# Changing a nanobody against a streptococcal thioesterase domain

The target is a thioesterase domain-containing protein from Streptococcus.

Target sequence: MSDNHLHEIRVFENFDMVSFEKGHVIVTTEVVDKSLNYYGFAHGGYIFTLCDQISGLVSISTGFDAVTLQSSINYLKSGKLGDTLLIDGRCVHDGRTTKVVDVTVTNQLKQEVAKATFTMFVTGKRKDD

Starting nanobody, numbered sequentially along the chain: QVQLVESGGGLVQPGGSLRLSCVDSRSISGYLYLNWYRQAPGKERELVAALIGGRRTYYADSVKGRFTISRDNAKNTVYLQMRDLKPEDTAVYYCNLEGRRPSDPSPWGQGTQVTVSS

Predicted starting complex, target first:
């Protein structure tokens, strides 16, 4: 039997909310051991999950609950242990049934780590504003 | 018309300390990155410290543990506290502020000279 190289990947254990504005959410996080892939770089699924969760927060910032309908992501540079990642999500289409969110991930040297686009399907209006 | 003004440089002995200041005519709280760069003669400008998203810090390996970046939003000032200075730290130091404000990149200032010699 071969060794199983699957391991737990954790996301957002150490984030700071930089801003939370209507249609625009920015957070920072640090890449830690539990976010790395087998080769010692930030796992692609970890990066994707950062983007997906920010897309959800962007939808919330517009007053609506939503789930991911479709997405695409390009990985442009590896994330490394100890990197500070800045995740910037911006609503570029604020429709009644769908919202489109662009997400950019940059490191502490201002290099783009990833760029993604999410189509969010609206599931309801948020209560109490 | 927007100008960044660096100050606090000078001549100091090895092991000495200096605190650099950078004042912006605009509010610094609107920027995602507050940066200090340096440029030694014949070398390219390099990033030595950054304050990211208002809370997280980055330091180049050559200065880690010796330099500290900080800010005072009320004074629109970014600081670089330099301790245990070495001859290799001799350079012109520049601040530069980036991000969040669309179409409004921070221009380079004149910089402030730091010279470390015995």
């Amino acid at each position: 039997m071969s060794d199983n190289h699957l391991h737990e990947i954790r996301v957002f254990e150490n984030f700071d909310m930089v801003s939370f504005e209507k249609g625009h959410v920015i957070v920072t996080t640090e890449v830690v051991d539990k976010s790395l892939n087998y080769y010692g770089f930030a796992h692609g699924g970890y990066i994707f999950t950062l983007c997906d969760q920010i897309s959800g927060l962007v939808s919330i910032s517009t007053g609506f609950d939503a789930v991911t309908l479709q997405s695409s992501i390009n990985y442009l540079k590896s994330g490394k242990l100890g990197d500070t990642l800045l995740i910037d999500g911006r609503c570029v289409h604020d429709g009644r049934t769908t919202k489109v969110v662009d997400v950019t991930v940059t490191n502490q040297l201002k290099q783009e780590v990833a760029k993604a686009t999410f189509t969010m399907f609206v599931t309801g209006k948020r209560k109490d504003d | 018309q927007v100008q960044l003004v660096e100050s606090g440089g000078g001549l100091v002995q090895p092991g000495g300390s200096l605190r650099l200041s950078c004042v912006d005519s605009r509010s610094i709280s609107g920027y995602l990155y507050l940066n200090w760069y340096r440029q030694a003669p014949g070398k390219e400008r390099e990033l030595v410290a950054a304050l990211i998203g208002g809370r997280r810090t980055y330091y180049a390996d050559s200065v880690k543990g010796r330099f500290t970046i900080s800010r005072d939003n009320a004074k629109n000032t970014v600081y670089l506290q330099m301790r245990d200075l070495k001859p290799e730290d001799t350079a012109v130091y520049y601040c530069n502020l980036e991000g969040r404000r669309p179409s409004d990149p921070s221009p380079w200032g004149q910089g402030t000279q730091v010279t470390v010699s015995s």

All structures and binding effects described here are computed rather than measured.

## 1. Tyr33Asn and Arg100Tyr

Is the nanobody with Tyr33Asn and Arg100Tyr predicted to be the better binder?

Prediction: No, far worse than the starting design, which remains the baseline. There, Tyr33 in CDR1 hydrogen-bonds to target Thr106 and rests against target Lys110, while Arg100 in CDR3 forms a salt bridge with target Glu21. The mutant has no reliable placement on the target, and either change could be responsible.

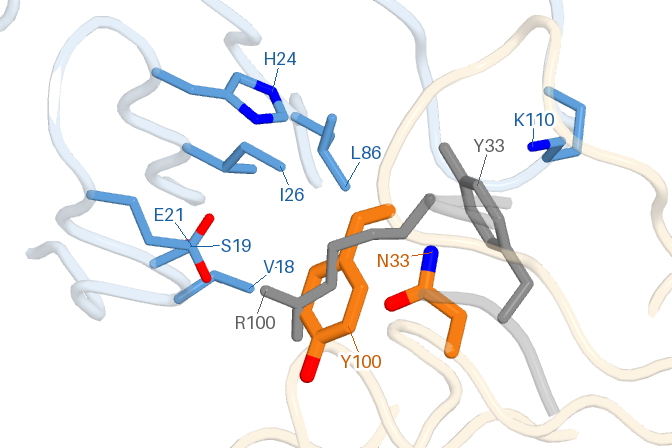
Tyr33Asn and Arg100Tyr, with old side chains gray, new ones orange, and target residues including Glu21, Leu86 and Lys110 blue. Here and below, any dashes link polar atoms that lie close in one sampled model; a bond that most other predictions lack is treated as absent in the text.

## 2. Glu98Gly

Which binds more strongly, the Glu98Gly mutant or the baseline?

Prediction: The mutant appears stronger and becomes the baseline. Glu98 in CDR3 lies against target Lys110, which glycine only grazes. Binder Tyr33 gains contact with target Leu86 and Gln108, binder Asn35 switches its hydrogen bond from Lys110 to the Gln108 backbone, and binder Tyr58 leaves target Leu109. Removing the side chain may let the interface settle into a better fit.

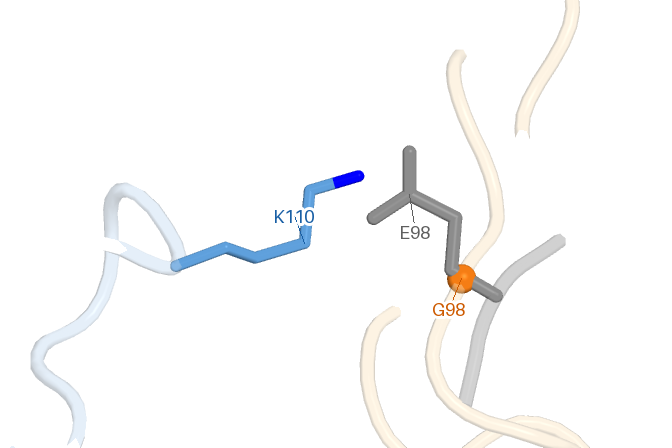
Glu98Gly with target Lys110.

## 3. Tyr33Thr

Is Tyr33Thr worth making?

Prediction: Probably not; binding is expected to fall sharply. The binder's tyrosine fits against target Leu86, Gln108 and Lys110, and hydrogen-bonds to target Thr106 and the Asn107 backbone. Threonine keeps a hydroxyl but probably lacks the reach and broad surface these contacts need. No convincing complex emerges.

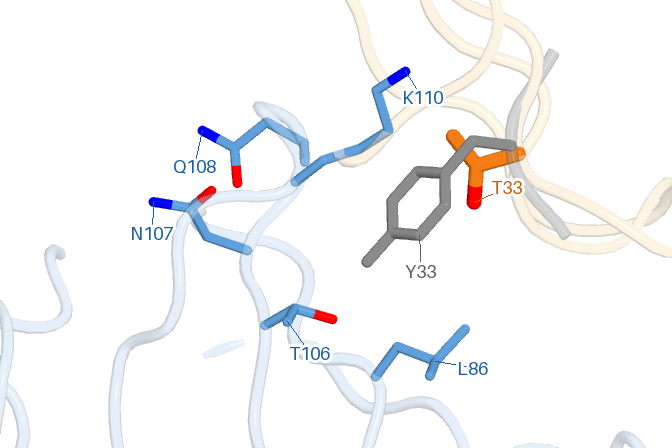
Tyr33Thr overlaid on the baseline pose, with target Leu86, Thr106 and Gln108.

## 4. Arg55His and Asn96Gln

Were the binder to carry Arg55His and Asn96Gln, how would it fare?

Prediction: Likely far worse than the baseline. Arg55 in CDR2 makes a salt bridge with target Asp16, and Asn96 in CDR3 hydrogen-bonds to target Lys110. Histidine is shorter and mostly uncharged, while glutamine moves the amide outward. Either could account for the mutant's uncertain placement.

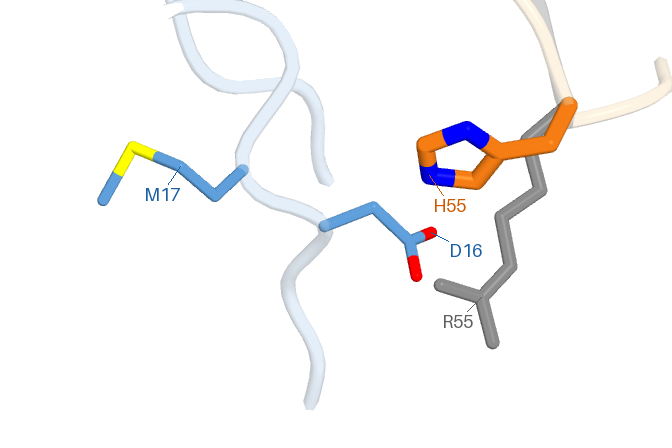
Arg55His with target Asp16 and Met17.

## 5. Leu32His

Does Leu32His make this binder stickier?

Prediction: No, it is modelled as much less sticky. Leu32 in CDR1 nestles against a hydrophobic patch formed by target Ile26 and Leu86. A polar ring probably suits that patch poorly, and the mutant finds no dependable binding position.

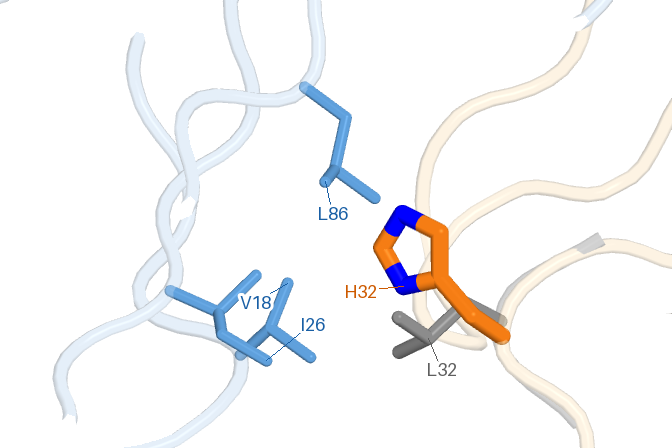
Leu32His overlaid on the baseline pose, with target Val18, Ile26 and Leu86.

## 6. Leu32Gln and Thr57Val

Would the mutant with Leu32Gln and Thr57Val bind more weakly than the baseline, or more strongly?

Prediction: Much more weakly, most likely. Glutamine replaces the leucine beside target Ile26 and Leu86 with a polar amide, whereas Thr57 in CDR2 only brushes target Thr84. Losing the leucine seems the likelier cause, though the changes are not separated and the mutant's placement is unreliable.

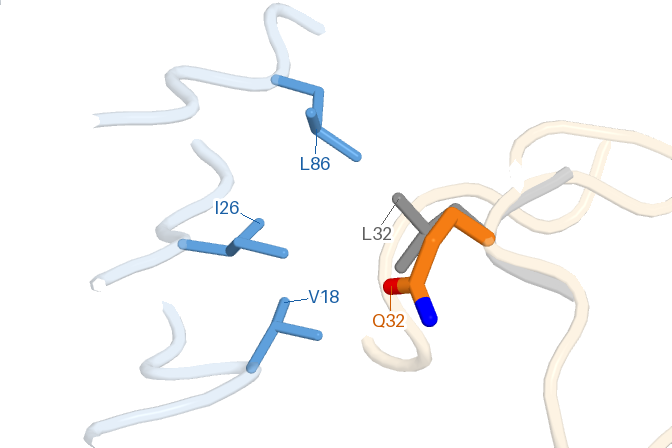
Leu32Gln overlaid on the baseline pose, with target Val18, Ile26 and Leu86.

## 7. Gly53Leu and Arg56Phe

Is the mutant with Gly53Leu and Arg56Phe predicted to be the better binder?

Prediction: No, far worse. In CDR2, Arg56 pairs with target Asp16 and hydrogen-bonds to target Thr28 and the Asn14 backbone, none of which a phenylalanine side chain can do. Binder Gly53 skims target Val18 and Thr28, where leucine may not fit. With no credible complex, the two effects remain unresolved.

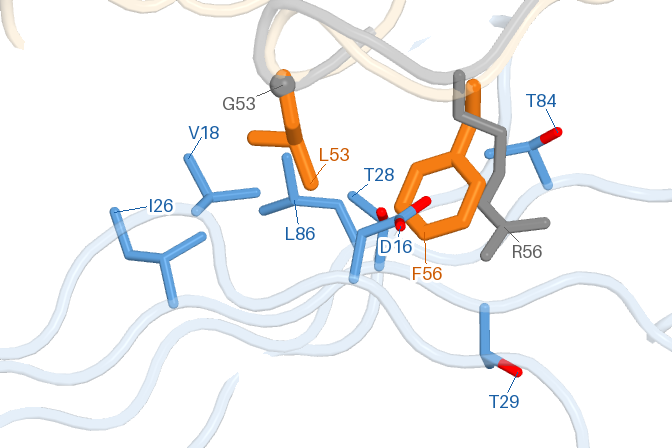
Gly53Leu and Arg56Phe overlaid on the baseline pose, with target Asp16, Val18 and Thr28.

## 8. Tyr33Ser

How does Tyr33Ser rank against the baseline?

Prediction: The baseline is expected to bind far more strongly. Serine, like threonine, seems too small to cover target Leu86 while reaching target Thr106 and Asn107, and the mutant cannot be placed with confidence. A hydroxyl alone apparently does not replace tyrosine.

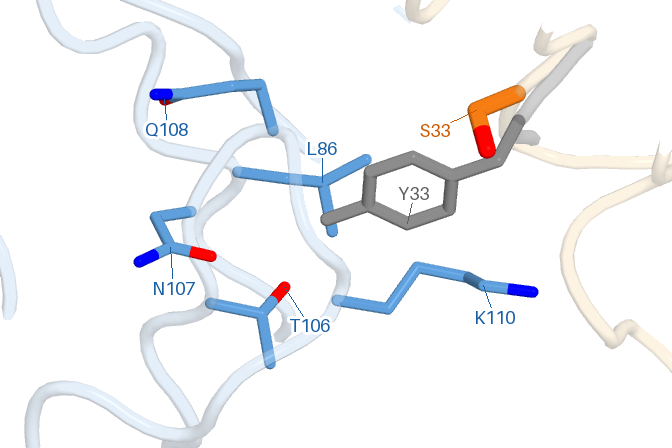
Tyr33Ser overlaid on the baseline pose, with target Leu86, Thr106 and Asn107.

## 9. Leu32Gly and Ser106Tyr

Are Leu32Gly and Ser106Tyr worth making together?

Prediction: Probably not; a large drop in binding is expected. Glycine removes the side chain that covers target Ile26 and Leu86. Binder Ser106, in CDR3, has only a glancing contact with target Lys110, and tyrosine adds bulk there. The mutant has no clear pose, and this pair alone cannot show which change matters.

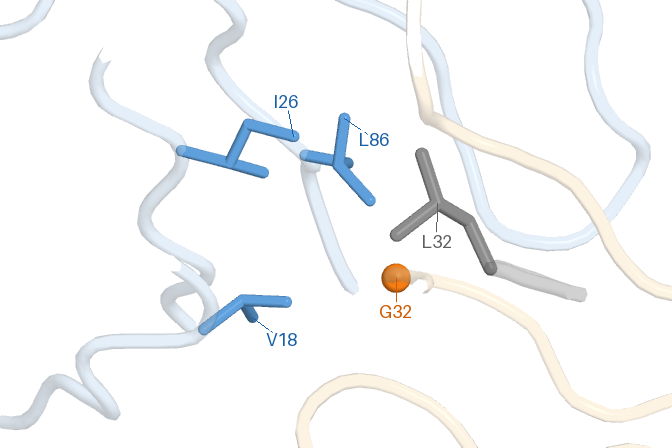
Leu32Gly with target Val18, Ile26 and Leu86.

## 10. Tyr33Trp and Gly98Glu

How would the binder fare with Tyr33Trp and Gly98Glu?

Prediction: Likely worse than the baseline. Tryptophan still leans on target Leu86 and Lys110, but loses target Gln108 and the hydrogen bonds to Thr106 and Asn107. The restored Glu98 forms a salt bridge with Lys110, while binder Asn96 loses its bond to that lysine and binder Asn35 and Leu47 let go of Gln108. Binder Arg101 also nears the like-charged target Arg90. Undoing Glu98Gly may explain the decline, so tryptophan's own effect is uncertain.

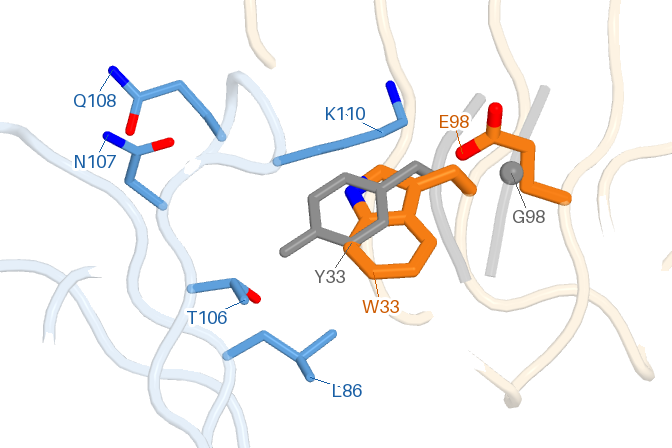
Tyr33Trp and Gly98Glu with target Leu86, Thr106, Gln108 and Lys110.

## 11. Ser106Tyr

Does Ser106Tyr alone make the binder stickier?

Prediction: No, it is modelled as about equally sticky and is not kept. The tyrosine makes no lasting target contact, and a new hydrogen bond from the backbone of binder Leu97 to target Lys110 brings no evident benefit. This points to Leu32Gly as the damaging change in mutant 9.

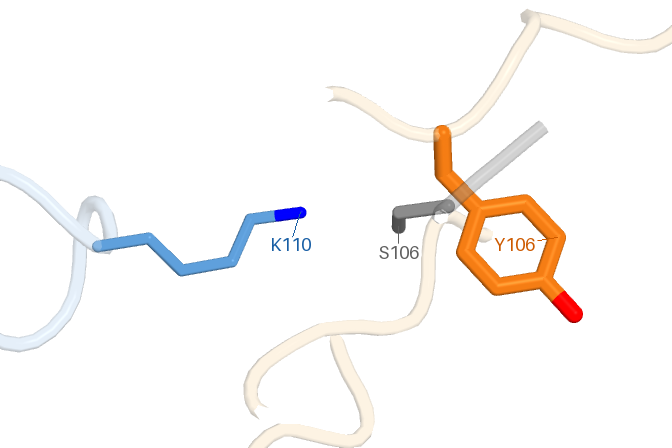
Ser106Tyr with target Lys110.

## 12. Leu32Asn

Would Leu32Asn make binding weaker or stronger?

Prediction: Weaker than the baseline, most likely. Asparagine keeps contact with target Leu86 but loses target Ile26. It resembles leucine in shape, which suggests that this position needs hydrophobic character as well as a suitable outline.

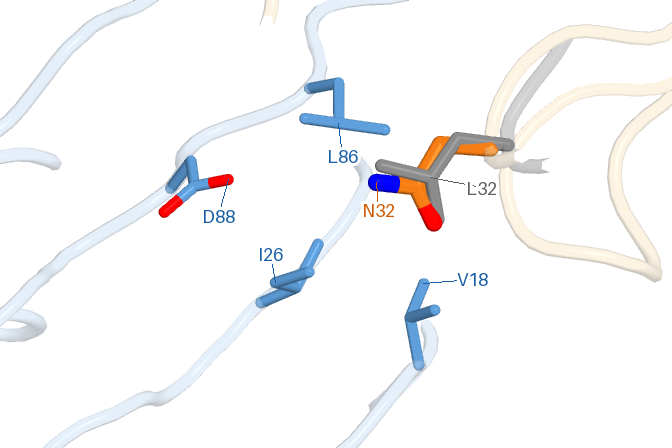
Leu32Asn with target Ile26, Leu86 and Asp88.

## 13. Gly53Asn

Is the Gly53Asn mutant predicted to be the better binder?

Prediction: No, far worse. Glycine sits just within reach of target Val18 and Thr28, and asparagine leaves the complex poorly defined. There may be no room for a side chain, or CDR2 may need a backbone shape that favors glycine. Either reading also fits the leucine in mutant 7.

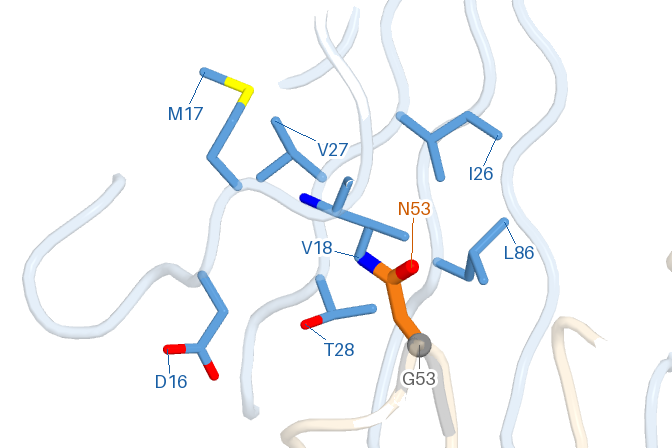
Gly53Asn overlaid on the baseline pose, with target Val18, Ile26 and Thr28.

## 14. Asn96Asp

Which binds more strongly, the Asn96Asp mutant or the baseline?

Prediction: The mutant appears stronger, and the change joins Glu98Gly in the baseline. The hydrogen bond to target Lys110 becomes a salt bridge. Aspartate is nearly the same size as asparagine, so it probably adds charge attraction without disturbing the fit.

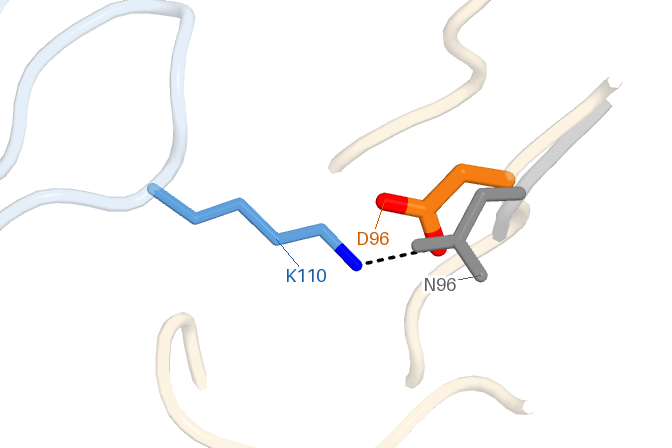
Asn96Asp with target Lys110.

## 15. Leu97Asn and Arg101Asp

Are Leu97Asn and Arg101Asp worth making together?

Prediction: Probably, yes. A gain in binding is expected, and both enter the baseline. In CDR3, residue 97 only grazes target Lys110 before and after. Arg101 lies at the edge of contact with target Arg90, whereas Asp101 has no steady partner, and binder Arg100 gains contact with target Thr104. Relief of repulsion between positive charges is plausible, but the contacts do not settle the cause, and neither change is tested alone.

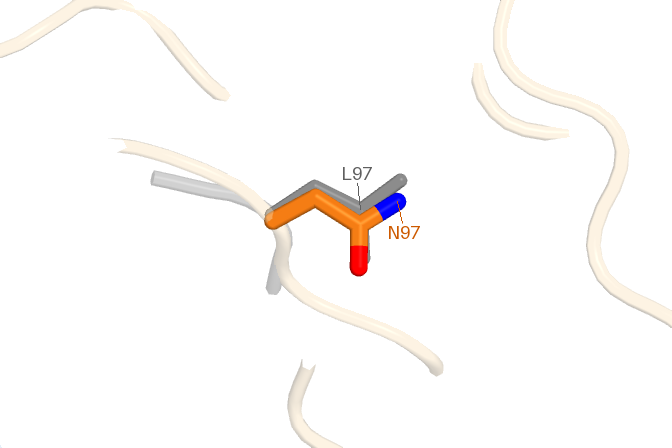
Leu97Asn, with no target residue close enough to be drawn.

## What does this target want from a binder?

The best design carries Asn96Asp, Leu97Asn, Glu98Gly and Arg101Asp. It is predicted to bind far better than the starting nanobody, with a confidently modelled interface.

Final sequence: QVQLVESGGGLVQPGGSLRLSCVDSRSISGYLYLNWYRQAPGKERELVAALIGGRRTYYADSVKGRFTISRDNAKNTVYLQMRDLKPEDTAVYYCDNGGRDPSDPSPWGQGTQVTVSS

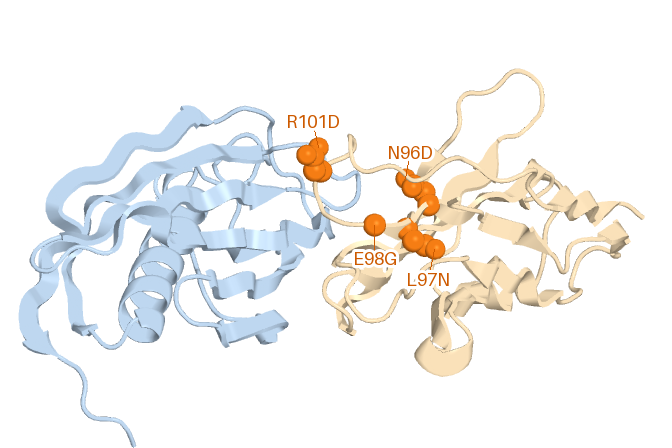
The whole final complex, with the target pale blue, the binder pale orange, and side chains that differ from the start as orange spheres.

In CDR1, the predictions favor hydrophobic Leu32 against target Ile26 and Leu86, and Tyr33, which combines a broad ring with hydrogen bonds to target Thr106 and Asn107. Binder Asn35, Leu47, Ile52 and Tyr58 also meet target Gln108, though none is varied.

In CDR2, they favor glycine at 53. Arg55 and Arg56 supply positive charge to target Asp16 and seem worth keeping, although each is changed only alongside another residue.

In CDR3, they favor a short acidic side chain at 96 facing target Lys110, glycine over glutamate at 98, and Asn97 with Asp101 as a pair. Binder Arg100 ends in a salt bridge with target Asp88.

The predictions argue against polar residues or glycine at binder position 32, small polar residues at 33, and added bulk at 53. They also suggest judging a new bond by what happens around it, since a gained salt bridge can accompany a poorer interface overall.